# Editing a minibinder against an AraC family transcriptional regulator

The target was an AraC family transcriptional regulator from Limisphaerales.

Target sequence: MEGWNSTDGVMNTLVNKTHPQEFPPQAVQPPQSLETLLSAQPAARQRLETYISHLPKEVWIQNEPAELARICGCGLRHLRRLFRQCFGVSLRQQQTEWRLHRASQLLMETDDKILSIAWAVGFRHLGLFSRMFKRRFGMTPSAWRAKFRQK

Starting binder sequence: MKLSEKEIKEIYKEFKKYMKEKQPPEMFRPVPFKQFKAHVKFLLRQNKNLTPEEIIEKAAKLQGF

Predicted complex (target, then binder):
């Protein structure tokens, strides 16, 4: 738990894997529920909300939710719950929106191959990327580039 | 700073205008008001002294702009 409450430890997780965090032994310690600890300590909740606000969008785009929870220093269920409570949408839905928005920018700004852009924003299947992109923006990634690319 | 719902609705009108101007029409999908209200409350918990202009800019950053 000591490493979990360190601001330096959380800042280090912006670019790399987090240190493992451990709970203290149950027999002599206060409640072990992370939800209870965060509810009882406004500074801890405020710290989590601050990280949500200040982590670069690339961190949110490129990492799976379990890794984001480790970066933020909390359990995955708690991260998902706080995110929905604070943002009014699920973490997965917002992550998808950020990924597609970033992809639309890269299509306008670069000549990178569409597969490379899909990968760079966290998609691992080009077909899924293309389908979701078209659903969101009404046209394929290549059509989007043809319409909006500026040199 | 505490904002009434009426004040949040006025900021929301300007937020939608701001977001519409930053993107092509095909990209623009307005955040529902209930979601925007949640974002404003979240931002004011972080800094109670934000101006309406700062609220709009930071809410846009939450969307990736």
């Amino acid at each position: 738990m000591e490493g979990w409450n360190s601001t330096d430890g959380v800042m280090n997780t912006l670019v790399n894997k987090t240190h493992p965090q451990e709970f203290p032994p149950q027999a002599v310690q206060p409640p072990q529920s992370l939800e209870t600890l965060l509810s009882a300590q406004p500074a801890a909740r405020q710290r989590l909300e601050t990280y949500i606000s200040h982590l670069p969008k690339e961190v949110w785009i490129q990492n799976e939710p379990a890794e984001l929870a480790r970066i933020c220093g909390c359990g995955l269920r708690h991260l998902r719950r706080l995110f929905r409570q604070c943002f009014g949408v699920s973490l997965r839905q917002q992550q998808t929106e950020w990924r597609l928005h970033r992809a639309s920018q890269l299509l306008m700004e670069t000549d990178d191959k569409i597969l490379s852009i899909a990968w760079a924003v966290g998609f691992r299947h080009l077909g899924l990327f293309s389908r979701m992109f078209k659903r969101r923006f009404g046209m394929t990634p290549s059509a989007w580039r043809a319409k909006f690319r500026q040199k | 700073m505490k904002l009434s719902e009426k004040e949040i609705k006025e900021i929301y009108k300007e937020f939608k205008k701001y977001m519409k101007e930053k993107q092509p029409p095909e990209m623009f999908r307005p955040v529902p008001f209930k979601q925007f209200k949640a974002h404003v409350k979240f931002l004011l918990r972080q800094n109670k002294n934000l101006t309406p202009e700062e609220i709009i800019e930071k809410a846009a950053k939450l969307q990736g702009f």

All structures and outcomes described here were predicted computationally, not measured.

## Phenylalanine 42 to glutamine, phenylalanine 65 to asparagine

After these edits, the binder was predicted to hold the target far more loosely than the starting design did. Phe42, in the binder's second helix, had rested against target Glu49, Ile52, Ser53 and Cys86, while its terminal Phe65 lay against target His101. With polar amides replacing both rings, the complex could not be modelled reliably. Lost nonpolar surface was a plausible cause, and the starting design remained the current lead.

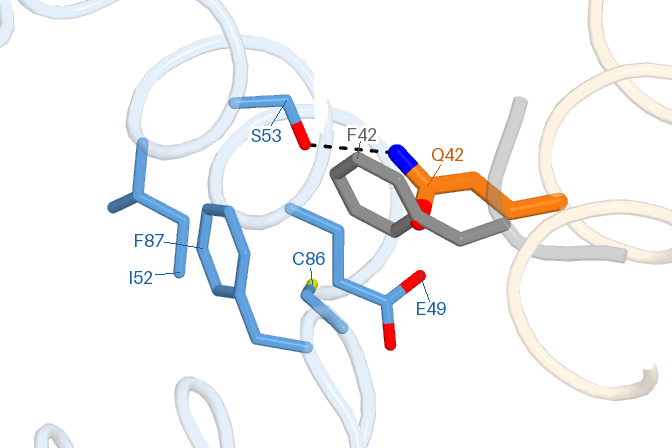
Phenylalanine 42 to glutamine, with the old side chain gray, the new one orange, and target residues including Glu49, Ile52 and Cys86 blue. Dashes in these pictures mark polar contacts in a single prediction; the description keeps to bonds found in a majority of the models.

## Phenylalanine 42 to leucine, glutamine 46 to leucine

These edits in the second helix were expected to raise affinity, and the variant became the current lead. Binder Leu42 kept the ring's contacts except target Ser53, and binder Leu62 gained target Ile52. Binder Leu46 gave up a hydrogen bond to target Glu49 but still lay against it, perhaps suiting the nonpolar stem of that side chain. Neither edit could be credited alone.

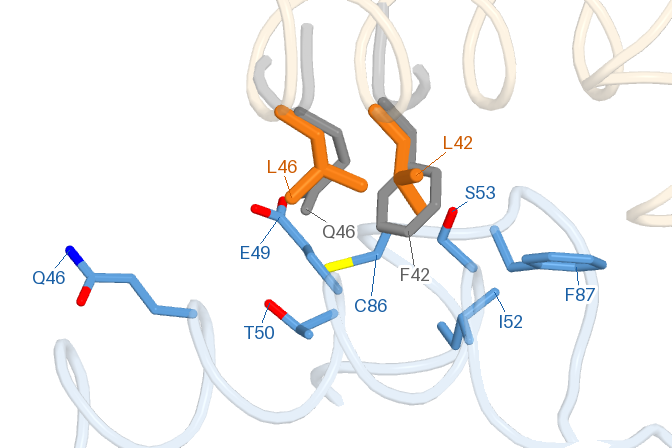
Phenylalanine 42 to leucine and glutamine 46 to leucine, near target Glu49, Ile52 and Cys86.

## Glutamate 26 to methionine

Predicted affinity declined from the current lead with glutamate 26 to methionine. This binder loop residue lost its salt bridge to target Lys147, kept Phe148 and reached Met139. Binder Leu42 and Leu62 also lost contacts, so the new nonpolar contact apparently failed to repay the cost.

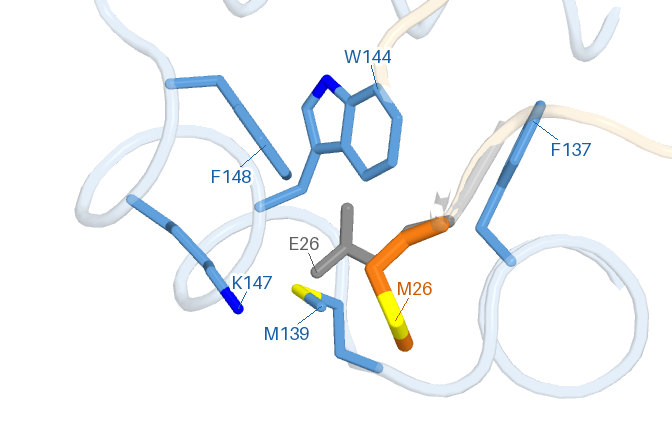
Glutamate 26 to methionine, near target Met139, Lys147 and Phe148.

## Glutamine 23 to glycine, histidine 39 to glutamine

This variant showed improved binding in the prediction and became the current lead. Binder loop position 23 had no lasting target contact in either form. In the second helix, Gln39 lay against target Phe87 and hydrogen-bonded to its backbone, just as histidine had.

The differences appeared in the binder's loop: Pro24 reached target Met108, and Glu26 gained target Trp144 and a backbone hydrogen bond to Arg136, although Met27 left target Phe137. Glycine's flexibility may have let the loop resettle, but the edits were not tested separately.

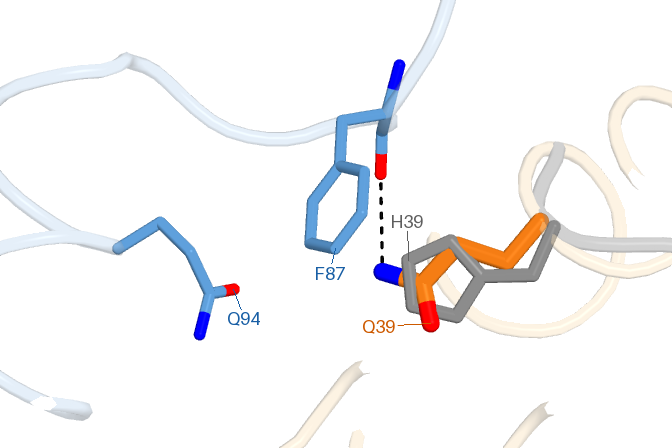
Histidine 39 to glutamine, near target Phe87 and Gln94.

## Glycine 64 to phenylalanine, phenylalanine 65 to methionine

In this variant, the binder's modelled hold was much weaker than the current lead's. Binder position 64 traded a backbone hydrogen bond to target His101 for a packing contact. Binder Met65 left His101 for target Lys57, Glu58, Ile61, Trp98 and Arg102, while binder Leu42 lost target Cys86. The rearranged tail thus touched more of the target without benefiting the design.

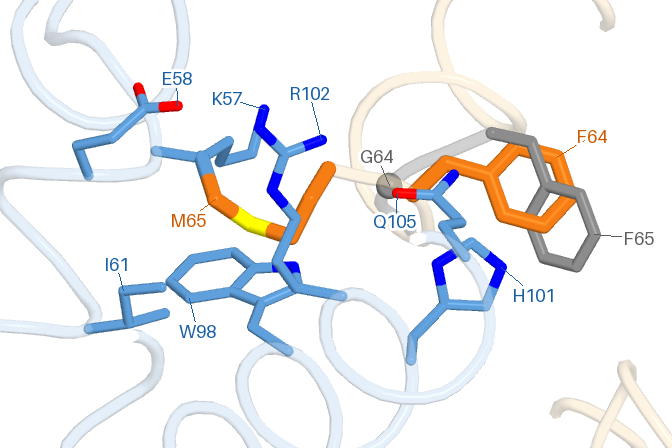
Glycine 64 to phenylalanine and phenylalanine 65 to methionine, near target Trp98 and His101, with the old binder overlaid on the new pose.

## Glutamate 26 to valine

When glutamate 26 to valine was applied, binding was predicted to weaken greatly. Valine kept target Trp144 but lost Phe148, the Lys147 salt bridge and the backbone hydrogen bond to Arg136. Neighbouring binder Met27 lost target Met108, Arg136 and Trp144. The short, branched side chain seemed to unseat the loop, outweighing new contacts made by the binder's third helix.

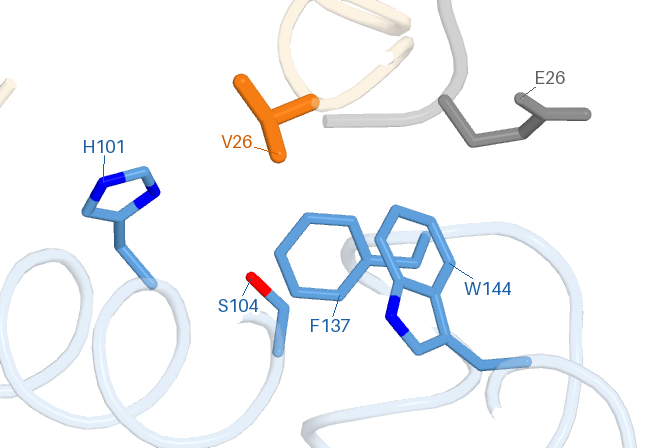
Glutamate 26 to valine, near target Phe137 and Trp144, with the old binder overlaid on the new pose.

## Glutamate 26 to isoleucine, leucine 42 to phenylalanine

After these edits, the binder was predicted to grip more tightly than the current lead, and both were kept. Binder Ile26 gave up target Lys147 and Phe148 but, unlike valine, preserved the backbone hydrogen bond to Arg136 and lay against both Phe137 and Trp144. The restored binder Phe42 added target Ile52 and Ser53 to leucine's contacts. Elsewhere in the binder, Gln63 gained a backbone hydrogen bond to target Trp98, while Pro24 and Met27 lost contacts.

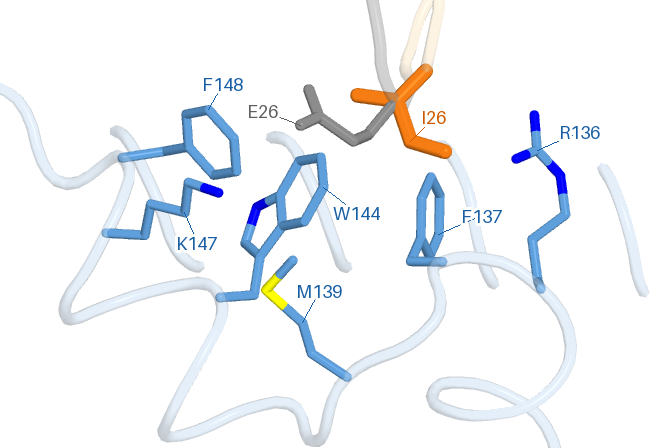
Glutamate 26 to isoleucine, near target Arg136, Phe137 and Trp144.

## Valine 40 to alanine

Valine 40 to alanine in the binder was expected to raise affinity, and it joined the current lead. Neither side chain at this second-helix position made lasting contact with the target, so the contacts did not explain the gain. Alanine favors helices more than valine does and may have steadied this one.

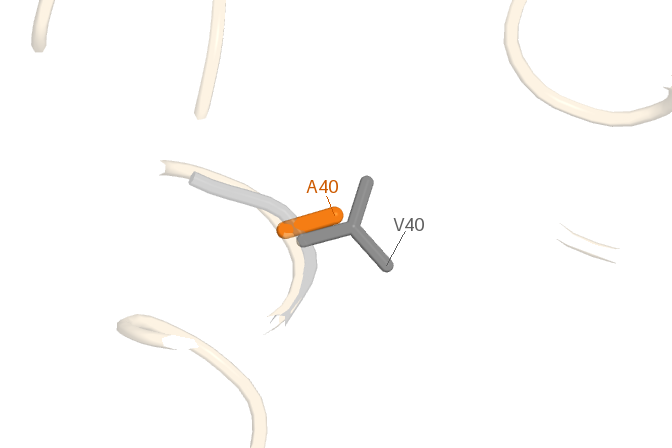
Valine 40 to alanine, with no target residue near enough to be drawn.

## Methionine 27 to proline, lysine 41 to arginine

Computed affinity fell below the current lead's with this pair. Binder Met27 had reached from the loop to target Met108 and Trp144, whereas proline held neither, and binder Ile26 lost its backbone hydrogen bond to target Arg136. Binder position 41 had no stable partner on the target before or after, making the loop the likelier source of the decline.

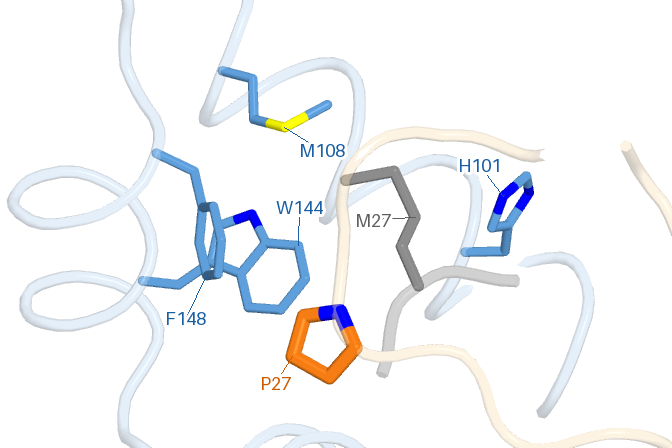
Methionine 27 to proline, near target Met108 and Trp144.

## Glutamate 5 to aspartate, phenylalanine 42 to leucine

This variant showed sharply reduced predicted binding. Position 5, in the binder's first helix, stayed out of the interface. Binder Leu42 retained target Glu49 but lost Ser53 and Cys86, and new contacts from binder Arg45 and Gly64 did not compensate. Leucine probably covered this patch less well than the ring, even though it had appeared in an earlier improvement alongside another edit.

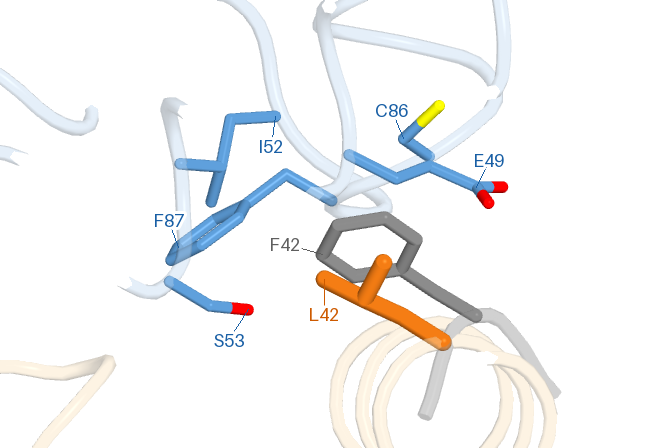
Phenylalanine 42 to leucine, near target Glu49, Ser53 and Cys86.

## Isoleucine 26 to glutamate, phenylalanine 42 to leucine

With both reversions, the binder's computed hold was weaker than the current lead's. Binder Glu26 recovered target Phe148 and the Lys147 salt bridge but left Phe137, and binder Leu42 exchanged target Ser53 for Ile52. The loop gained further contacts, yet binder Lys61 and Gln63 lost their backbone hydrogen bonds to target Lys57 and Trp98, respectively. Restoring a charge pair was evidently not enough to offset the other changes.

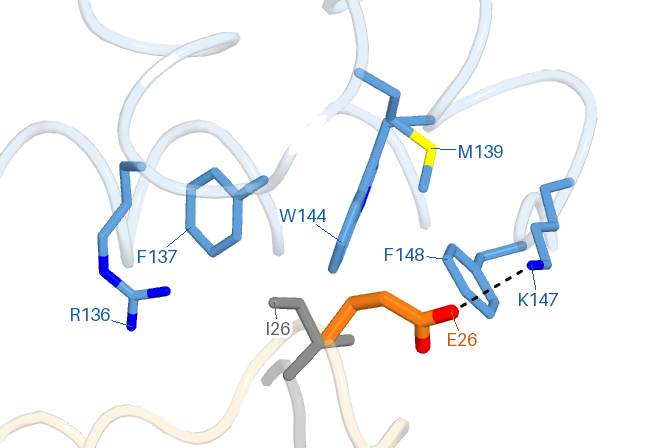
Isoleucine 26 to glutamate, near target Phe137, Lys147 and Phe148.

## Alanine 38 to valine, phenylalanine 65 to valine

When these edits were applied, binding was expected to weaken markedly. Ala38, in the binder's second helix, had only grazed target Gln85 through Gly88, and the larger valine settled against Cys86 and Gly88. Binder Val65, however, no longer reached target His101, and binder Gln63 lost its bond to target Trp98. Losses near the tail probably outweighed the closer fit in the helix.

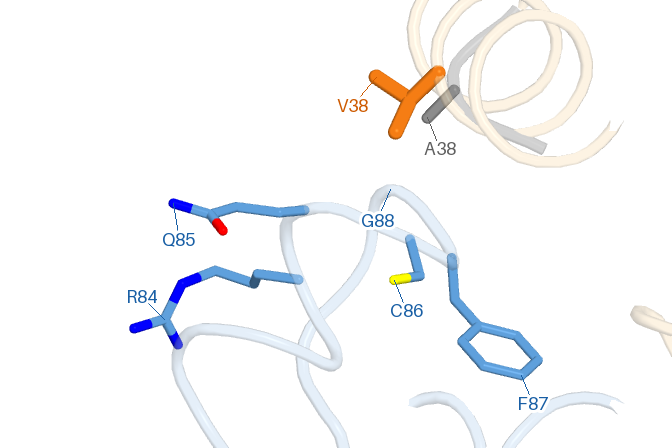
Alanine 38 to valine, near target Cys86, Phe87 and Gly88.

## Arginine 29 to lysine, phenylalanine 65 to tyrosine

After these conservative edits, the modelled binder held on more loosely than the current lead. Arg29, in the binder's loop, had lain against target Arg136 despite their like charges, while lysine only brushed it. Binder Tyr65 kept target His101 and added a hydrogen bond to Arg136. Binder Ile26 meanwhile lost target Arg136 and Phe137, suggesting that changes around that arginine disturbed the loop.

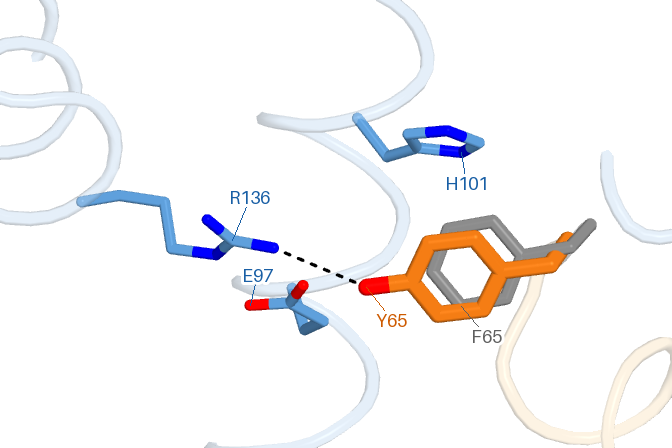
Phenylalanine 65 to tyrosine, near target Glu97, His101 and Arg136.

## Phenylalanine 42 to histidine, glutamine 63 to valine

These edits were expected to lower affinity substantially. Binder His42 still touched target Glu49 and Cys86 and hydrogen-bonded to Ser53, while binder Ile26 lost target Phe137. Val63, in the binder's third helix, preserved the backbone bond to target Trp98. The contacts changed little for so large a decline; a more polar ring or valine's poor fit in helices could have contributed.

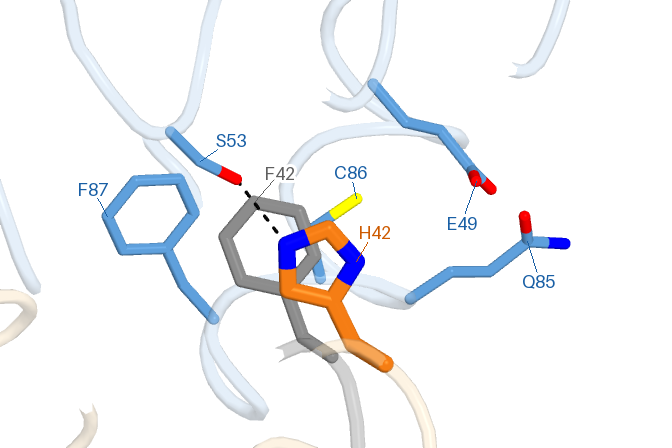
Phenylalanine 42 to histidine, near target Glu49, Ser53 and Cys86.

## Methionine 27 to proline

Predicted affinity fell far below the current lead's with methionine 27 to proline alone. Proline abandoned target Met108 and Trp144 and merely skimmed Arg136 and Phe137. Binder Ile26 and Arg29 both lost target Arg136, and binder Gln63 lost target Trp98. Proline has little reach and restricts the backbone, so it probably both removed an anchor and reshaped the loop.

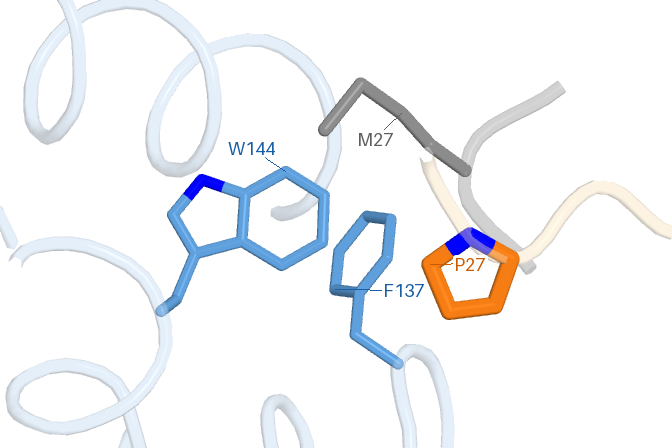
Methionine 27 to proline, near target Phe137 and Trp144, with the old binder overlaid on the new pose.

## Proline 24 to glycine, phenylalanine 42 to tyrosine

This variant showed greatly reduced binding in the model. Binder Tyr42 stayed against target Glu49 and Cys86 and hydrogen-bonded to the backbone of Glu49 and Ser53. Binder position 24 had no persistent contact either way, but nearby Ile26 lost target Arg136 and Phe137 while gaining Phe148. A slacker loop or the cost of accommodating a hydroxyl might have been responsible.

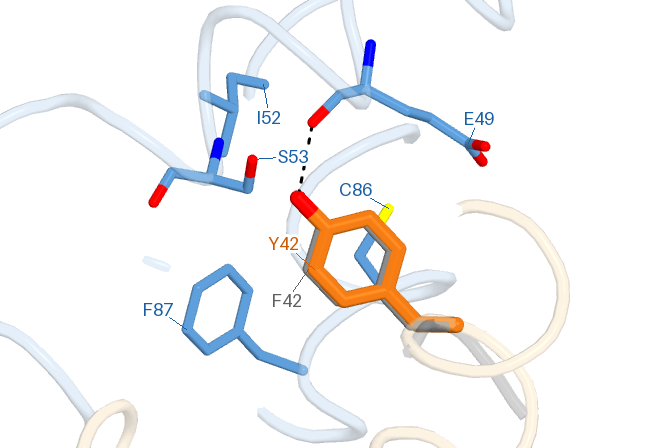
Phenylalanine 42 to tyrosine, near target Glu49, Ser53 and Cys86.

## Isoleucine 26 to glutamate

In the isoleucine 26 to glutamate variant, the predicted hold was essentially unchanged, and the current lead was retained. Glutamate kept target Trp144 and traded Phe137 and the Arg136 hydrogen bond for the Lys147 salt bridge, apparently an even exchange. Because the same edit had fared worse when paired with phenylalanine 42 to leucine, this result implicated the leucine in that decline.

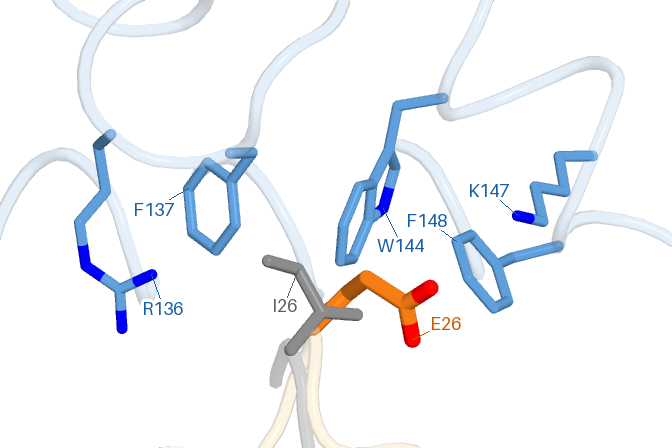
Isoleucine 26 to glutamate, near target Arg136, Trp144 and Lys147.

## Phenylalanine 42 to asparagine, phenylalanine 65 to glutamine

When these edits were applied, binding was predicted to weaken severely. The binder lost the rings that had met target Glu49, Ser53, Cys86 and His101, and no dependable arrangement of the complex emerged. As in the first variant, amides seemed unable to stand in for both aromatic side chains.

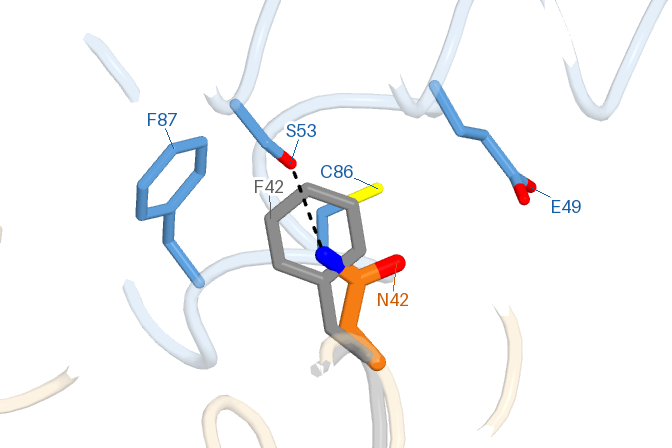
Phenylalanine 42 to asparagine, near target Glu49, Ser53 and Cys86.

## The final design and what the target favored

The best design was the valine 40 to alanine variant, predicted to bind far better than the start. It also carried glutamine 23 to glycine, glutamate 26 to isoleucine, histidine 39 to glutamine and glutamine 46 to leucine, and its interface was modelled with confidence.

Final binder sequence: MKLSEKEIKEIYKEFKKYMKEKGPPIMFRPVPFKQFKAQAKFLLRLNKNLTPEEIIEKAAKLQGF

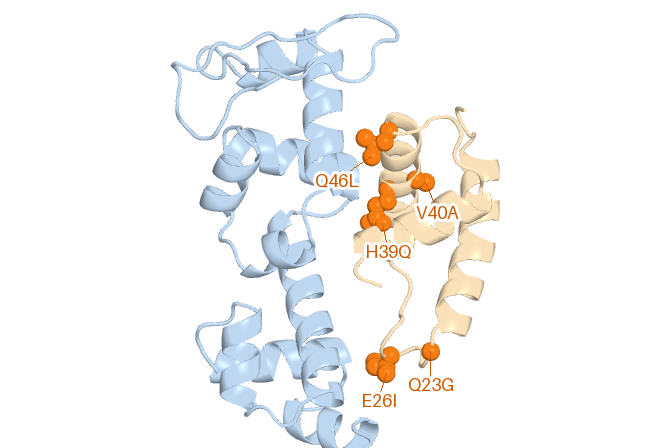
The final complex, with the target pale blue, the binder pale orange and side chains that differ from the start as orange spheres.

In the binder's second helix, the predictions favored phenylalanine at 42, against target Glu49, Ser53 and Cys86, and alanine at 40, outside the interface. Binder Gln39 met target Phe87, and binder Leu46 met target Glu49 and Thr50, though each was tested only in a pair. Binder Arg45, never edited, formed a salt bridge with target Glu49.

In the binder's loop, they favored a long nonpolar methionine at 27, against target Met108 and Trp144, and either isoleucine or glutamate at 26. Near the binder's end, backbone hydrogen bonds joined positions 61 to 63 to target Lys57 and Trp98, and the favored designs all kept Phe65 against target His101.

The predictions argued against proline at binder position 27, valine or methionine at 26, and variants that made 42 polar or replaced Phe65, although that last evidence came from paired edits. New hydrogen bonds or broader contact did not by themselves improve predicted binding.